Researcher: The target is the DUF1858 domain-containing protein from Zhenpiania hominis, possibly just one domain of it: MKKITREMLVCDILDINPQLEEIFIAHGMNCMGCPGSNAETLADAAEGHDVDLKKLLEDLNKANEFQA

The starting nanobody, numbered sequentially along its chain, is: EVQLLESGGGLVQAGDSLRLSCAASGRDFIILIMGWFRQAPGKEREFVAAISWSSGRTYYADSVKGRFTISRDNAKNTVYLQMNSLKPEDTAIYYCAAAILEPGEDDDPNDVEIYWGQGTQVTVSS

Computed backbone of the complex, before any changes:
């Protein structure tokens, strides 16, 4: 059970725990899979969607308890 | 504030079935994920099953795949766990859990909180 960090790729986060898609949707960040060679870090994705990274990280780490 | 109310536990024989229910109630909340965990004596709490609320996708621990089915009733904010072909190894306290979004005002961020039920005992005798 690894803590989610700003440097992780969004696609890797979703590979580890696909349910976290619901958290991204809740922040208005749809379709966050790995698009070939253009994967984004969590920090870059949050900036690109004008999302508060600190809050996004908190929510993701809370919900990460739902792991298969 | 959200409350999770579990029901359906009990004592059964190996091979029997049980159905657990968990209803979320409260004000101004949106369910993101609901699911079930369990804790057997002397073991850590473990994931059993979950359902993603917007997509309806279901996820299961390997130990229960093919025997347990998670489902939901959106209108009742309720999740169910149908447990078939129960084994003594399934004996545990089963906890409902939910990731809940509590909407803020227009200029406040939403807040995700994790809620847990009090647990319901499932005992499977051999």

Modeller: Every structure here, and every gain, loss or lack of change, is a computational estimate rather than a measurement.

Researcher: What does I33P/A98G do to the nanobody?

Modeller: It is predicted to be strongly deleterious, and no reliable pose emerges. In the parent sequence, Ile33 of CDR1 rests against the target's Gln19, Glu22 and Phe66, while Ala98 of CDR3 only grazes Phe66. Proline may distort the backbone and glycine loosen it, but their effects can't be separated.

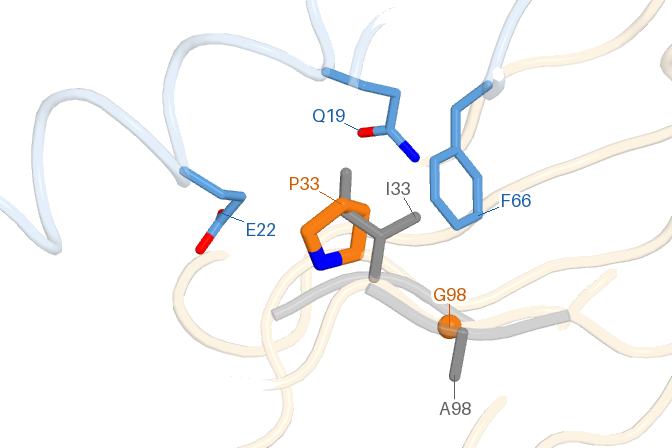
I33P/A98G near target Gln19, Glu22 and Phe66, with old side chains gray, new ones orange and target residues blue. Dashes in these pictures mark polar contacts in a single prediction; the text follows the consensus of the predictions, so the two can differ.

Researcher: And L101I/E113H, both in CDR3?

Modeller: That mutant is inferior by the score. Leu101 packs against target Ala26, which isoleucine hardly reaches. Glu113 forms a salt bridge with target Lys62, whereas the mostly uncharged histidine finds no lasting partner. Either loss could matter.

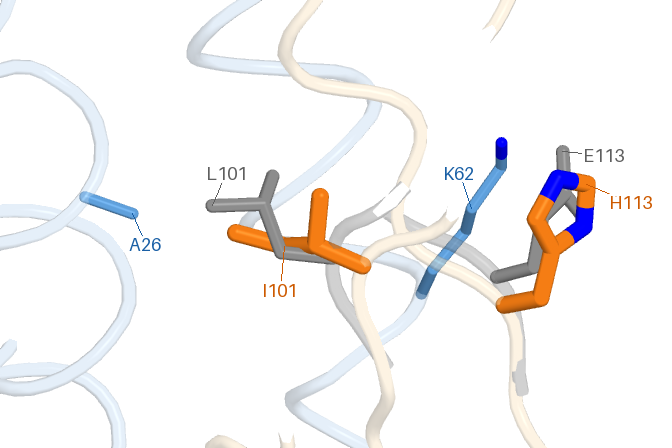
L101I/E113H with target Ala26 and Lys62.

Researcher: What about I51T/Y59V/V112K?

Modeller: The predicted effect is strongly negative, with no dependable pose. In the parent's CDR2, Ile51 brushes target Gln19, and Tyr59 covers Pro18 and Gln19. CDR3's Val112 lies on target Ile23 and Asp59 and makes a backbone hydrogen bond to Lys62. Losing the aromatic ring could hurt, as could putting a lysine near another lysine.

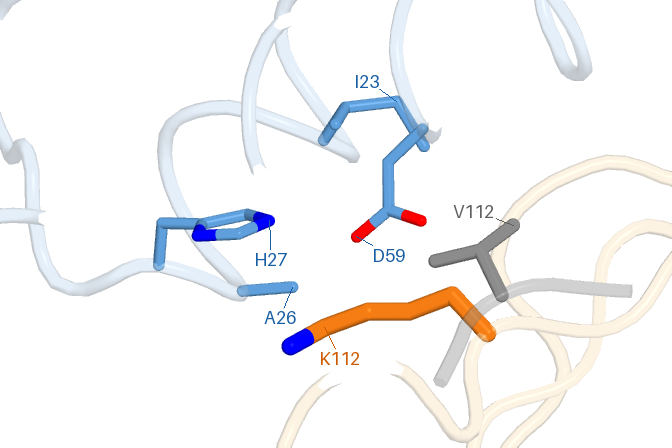
V112K with target Ile23, Ala26, His27 and Asp59.

Researcher: How does S52G/P103L fare?

Modeller: It is predicted to be beneficial and becomes the parent sequence. Glycine gives up most of Ser52's contact with target Glu22, and CDR3 position 103 has no stable contact either way. In CDR2, Ser55 takes over a hydrogen bond to Glu22 from Ser54, which now touches target Ile25. Glycine may let the loop settle differently, although P103L could contribute indirectly.

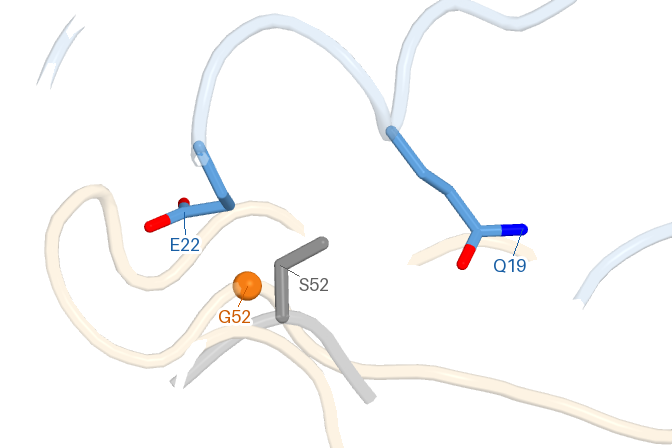
S52G with target Gln19 and Glu22.

Researcher: Next, G35S/I114F?

Modeller: This is predicted to be harmful. Position 35 in CDR1 stays at the edge of contact. In CDR3, Ile114 touches target Phe66, and phenylalanine extends that to Lys62 and Ala63. However, the binder's Ile33 loses Phe66 and Val112 loses its packing on Lys62 and Ala63, so the ring may simply displace useful neighbours.

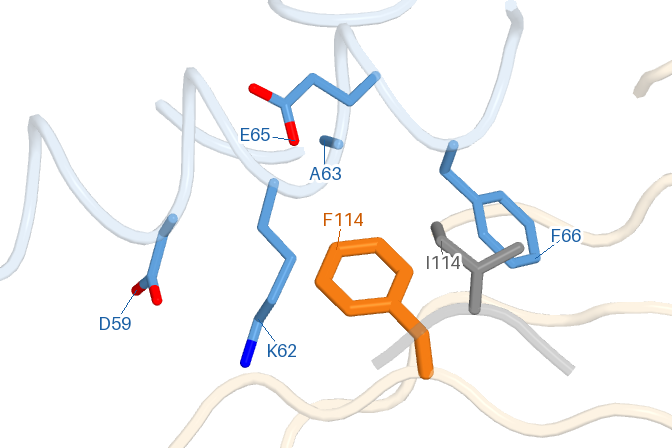
I114F with target Lys62, Ala63, Glu65 and Phe66.

Researcher: What happens with A50P/A99V?

Modeller: The mutant is superior by the score, so both replacements are carried forward. Each alanine makes only glancing contact. Pro50 in CDR2 now packs against target Gln19, and Val99 in CDR3 against Ala63 and Phe66. The binder's Gly52 and Arg57 also gain backbone hydrogen bonds to Gln19. Modest nonpolar additions seem to fill spare room.

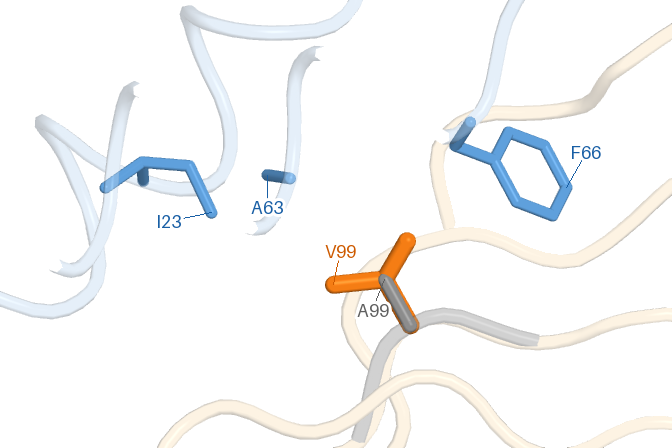
A99V with target Ile23, Ala63 and Phe66.

Researcher: And G52N/I100V?

Modeller: The predicted effect is negative. Asn52 trades glycine's backbone bond to target Gln19 for hydrogen bonds to Gln19 and Glu21, plus packing on Gln19 and Glu22. CDR3 position 100 has no lasting contact before or after. These contacts don't explain the decline.

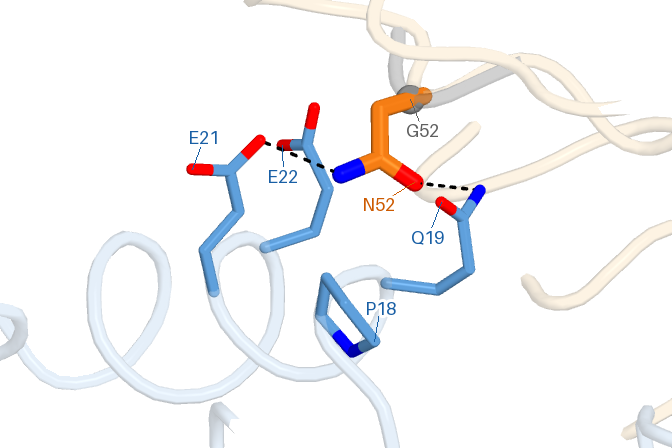
G52N with target Pro18, Gln19, Glu21 and Glu22.

Researcher: What does L32I/R57P give?

Modeller: A mutant that is far inferior by the score. Ile32 in CDR1 sits more firmly than leucine on target Glu22 and Ile23. But Pro57 in CDR2 loses arginine's packing and salt bridge with target Glu21, and its backbone bond to Gln19. Proline lacks an amide hydrogen and restricts the loop, making it the likelier cause.

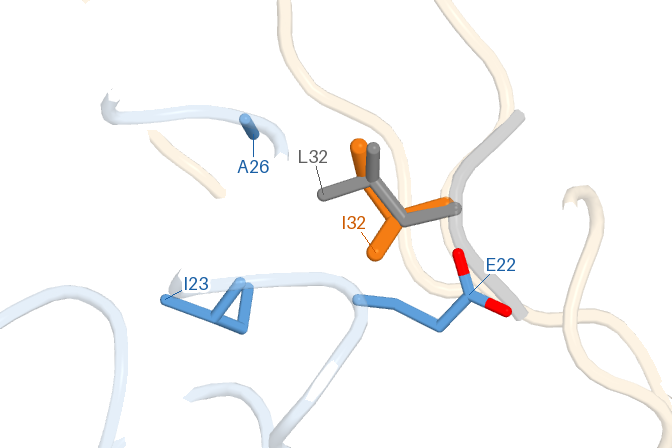
L32I with target Glu22, Ile23 and Ala26.

Researcher: How about I33M/A98I?

Modeller: It is predicted to be deleterious. Met33 keeps isoleucine's partners and adds target Leu20 and Ile23, while position 98 still only skims Phe66. Meanwhile, the binder's Gly52 and Arg57 lose their backbone bonds to Gln19, and Glu113 its salt bridge to Lys62. Extra bulk may push these polar pairs apart.

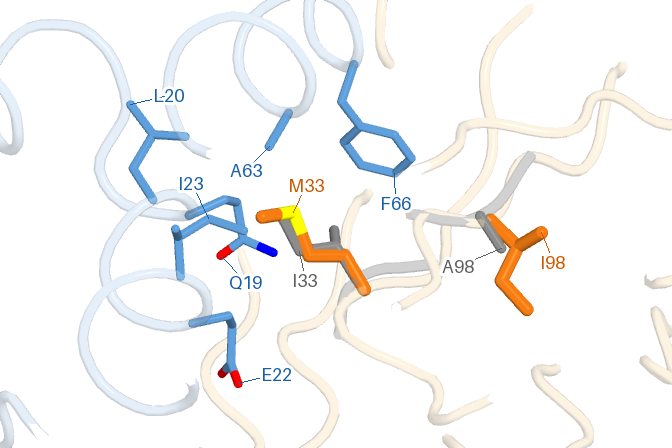
I33M/A98I with target Gln19, Leu20, Glu22, Ile23 and Phe66.

Researcher: And P50G/S54K/R57V, all in CDR2?

Modeller: The set is predicted to be harmful. Gly50 largely lets go of target Gln19, Lys54 loses serine's backbone bond to Glu22, and Val57 keeps none of arginine's contacts. The binder's Gly52 and Ser55 lose backbone bonds too. Despite the acidic surface, lysine finds no salt bridge.

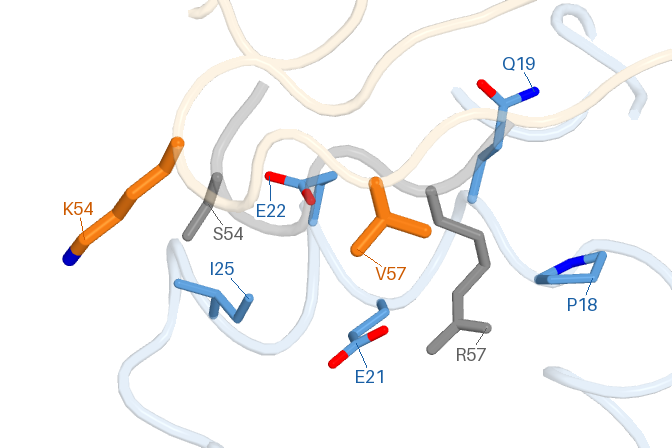
S54K/R57V with target Gln19, Glu21, Glu22 and Ile25.

Researcher: What is the outcome for G35A/T58I?

Modeller: It is inferior by the score. Ala35 packs against target Phe66, which glycine only approaches, and Ile58 in CDR2 loses threonine's faint contact with Gln19. Such small differences offer no clear explanation.

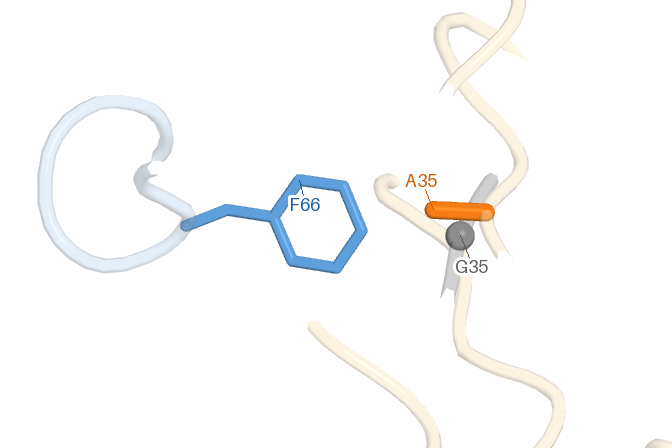
G35A with target Phe66.

Researcher: And L32K/A98I?

Modeller: The predicted effect is strongly negative. Leu32 lightly touches target Glu22, Ile23 and Ala26, whereas lysine packs and forms a salt bridge with Glu22. Ile98 again only skims Phe66. The contacts don't account for the drop, though both mutants carrying A98I fall behind, perhaps from crowding within the binder.

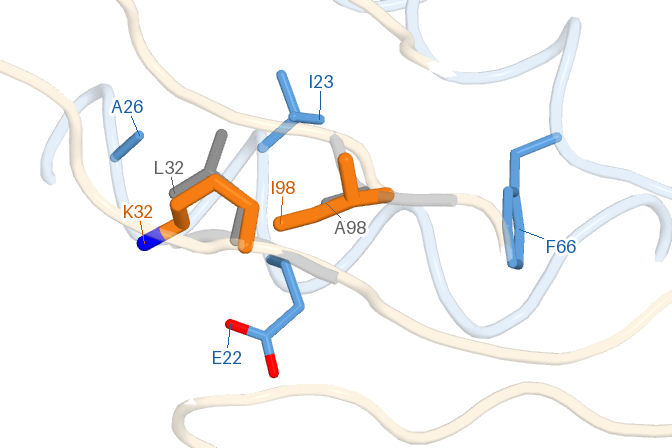
L32K/A98I with target Glu22, Ile23, Ala26 and Phe66.

Researcher: What about D111E/V112N in CDR3?

Modeller: That is predicted to be very harmful. Asp111 forms a salt bridge with target Lys55, but the longer glutamate ends up near target Glu58, where like charges should repel. Asn112 keeps valine's packing on Asp59 and Lys62 and adds a hydrogen bond to Asp59's backbone. The misplaced charge is a plausible cause.

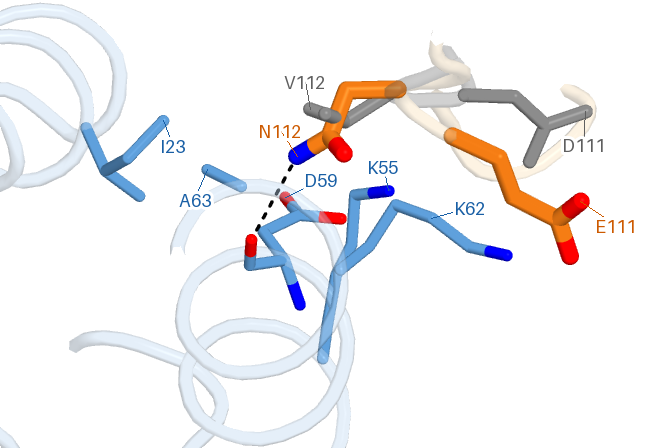
D111E/V112N with target Lys55, Asp59 and Lys62.

Researcher: How does P50A/G52N/E113D compare?

Modeller: It is predicted to be neutral, and the parent sequence stays. Ala50 touches target Phe66 instead of Gln19, and Asn52 again bonds to Gln19 and Glu21, while the binder's Arg57 loses its backbone bond. Asp113 preserves the salt bridge to target Lys62. Asparagine at 52 thus seems tolerable in this combination.

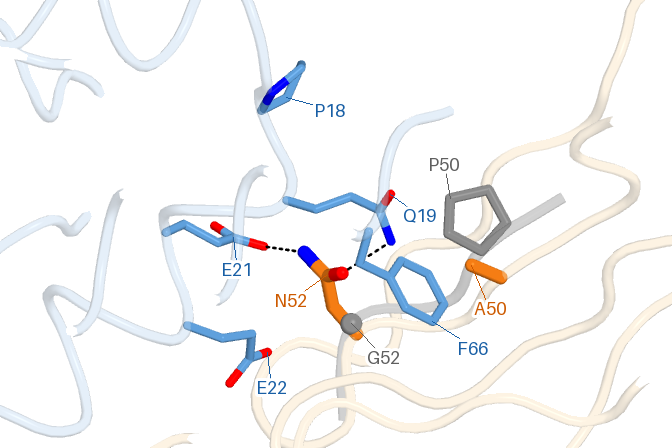
P50A/G52N with target Gln19, Glu21, Glu22 and Phe66.

Researcher: And G35K/S55P?

Modeller: By the score, it is far inferior. Lys35 packs on target Phe66 and bonds to its backbone, but the binder's Ile33 loses that residue. Pro55 gives up serine's hydrogen bonds to target Glu21 and Glu22, including the backbone one. Crowding and a disrupted CDR2 could both contribute.

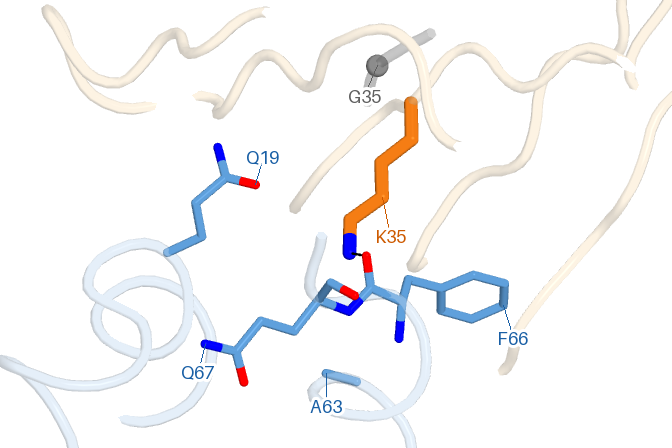
G35K with target Gln19, Ala63, Phe66 and Gln67.

Researcher: What does G35D/S55G/N110L do?

Modeller: It is predicted to be strongly deleterious. Asp35 finds no partner, and the binder's Ile33 and Ala97 come away from target Phe66, suggesting that this nonpolar patch disfavors an acid. Gly55 loses serine's bonds to target Glu21 and Glu22, and Leu110 in CDR3 loses asparagine's backbone bond to Lys55.

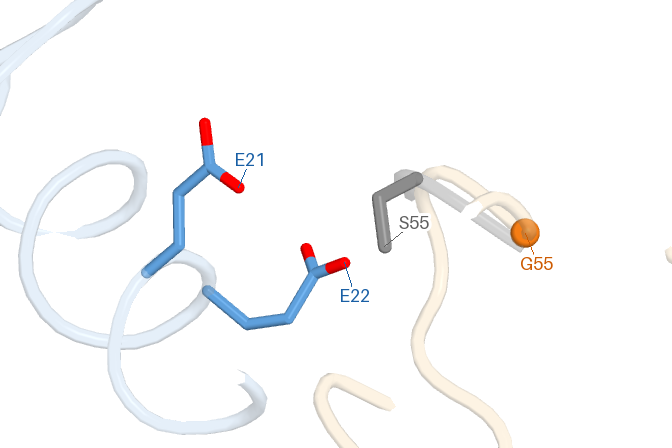
S55G with target Glu21 and Glu22.

Researcher: And P50I/R57I?

Modeller: The predicted effect is heavily negative. Ile50 keeps proline's contact with target Gln19 and adds Phe66. Ile57 only grazes Gln19 and Glu21, without arginine's backbone bond or salt bridge. Like valine, it branches next to the backbone, which may suit this part of CDR2 poorly.

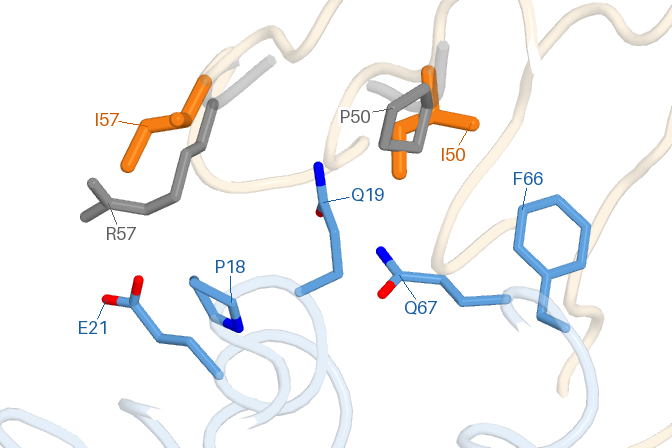
P50I/R57I with target Gln19, Glu21 and Phe66.

Researcher: What about S55R/R57L/E113D?

Modeller: This is predicted to be helpful and becomes the parent sequence. Arg55 trades serine's side-chain bonds for packing on target Glu21 and Ile25, keeping the backbone bond to Glu22. Leu57 gives up the Glu21 salt bridge but packs on Pro18 and, unlike proline, valine or isoleucine, retains the backbone bond to Gln19. Asp113 still pairs with target Lys62. Added packing on preserved backbone bonds may explain the gain, though no replacement is isolated.

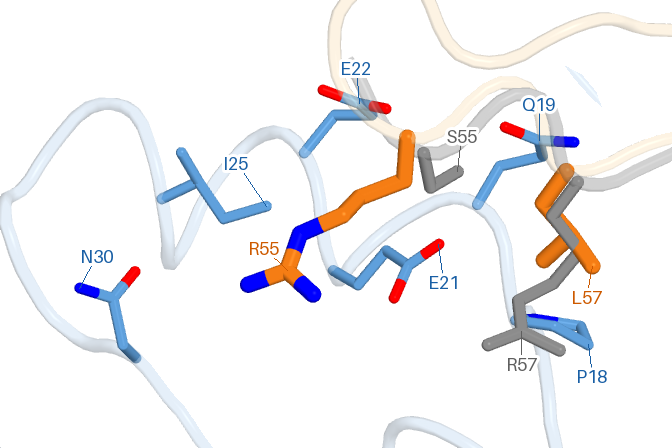
S55R/R57L with target Pro18, Gln19, Glu21, Glu22 and Ile25.

Researcher: Which design is best overall?

Modeller: That last mutant, which carries A50P/S52G/S55R/R57L/A99V/P103L/E113D. It is far superior to the start by the score, and its interface is predicted with confidence: EVQLLESGGGLVQAGDSLRLSCAASGRDFIILIMGWFRQAPGKEREFVAPIGWSRGLTYYADSVKGRFTISRDNAKNTVYLQMNSLKPEDTAIYYCAAVILELGEDDDPNDVDIYWGQGTQVTVSS

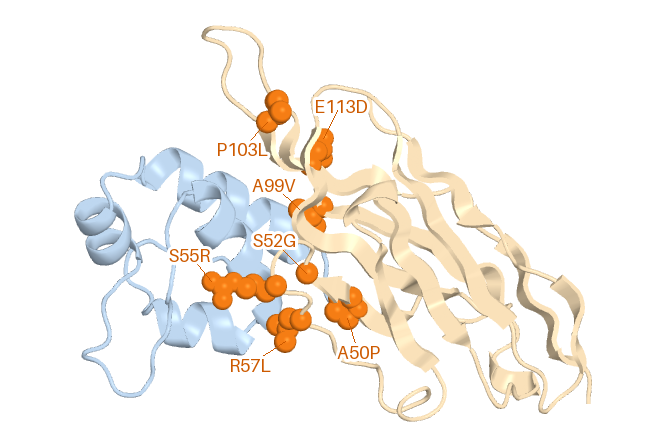
The final complex, with the target pale blue, the binder pale orange and side chains that differ from the start as orange spheres.

Researcher: So what does this target want from a binder?

Modeller: The predictions favor a CDR2 whose backbone grips the target's helix, with positions 52 and 57 bonding to Gln19 and 53 to 55 bonding to Glu22. Pro50, Gly52, Ser54, Arg55, Leu57 and Tyr59 suit that surface. Around target Phe66, they favor nonpolar side chains from the binder's Ile33, Ala97, Val99 and Ile114, with framework Phe37 alongside and Phe47 on target Gln67 and Ala68. In CDR3, they favor Asn110 and Asp111 facing target Lys55, valine at 112, and either acid at 113 facing Lys62.

They disfavor mutants with proline at 33, 55 or 57, valine or isoleucine at 57, glutamate at 111, or replacements for Gly35 and Ala98. Since replacements always come in groups, these individual preferences remain inferences. Extra contacts alone are a poor guide, especially when they come at the cost of existing ones.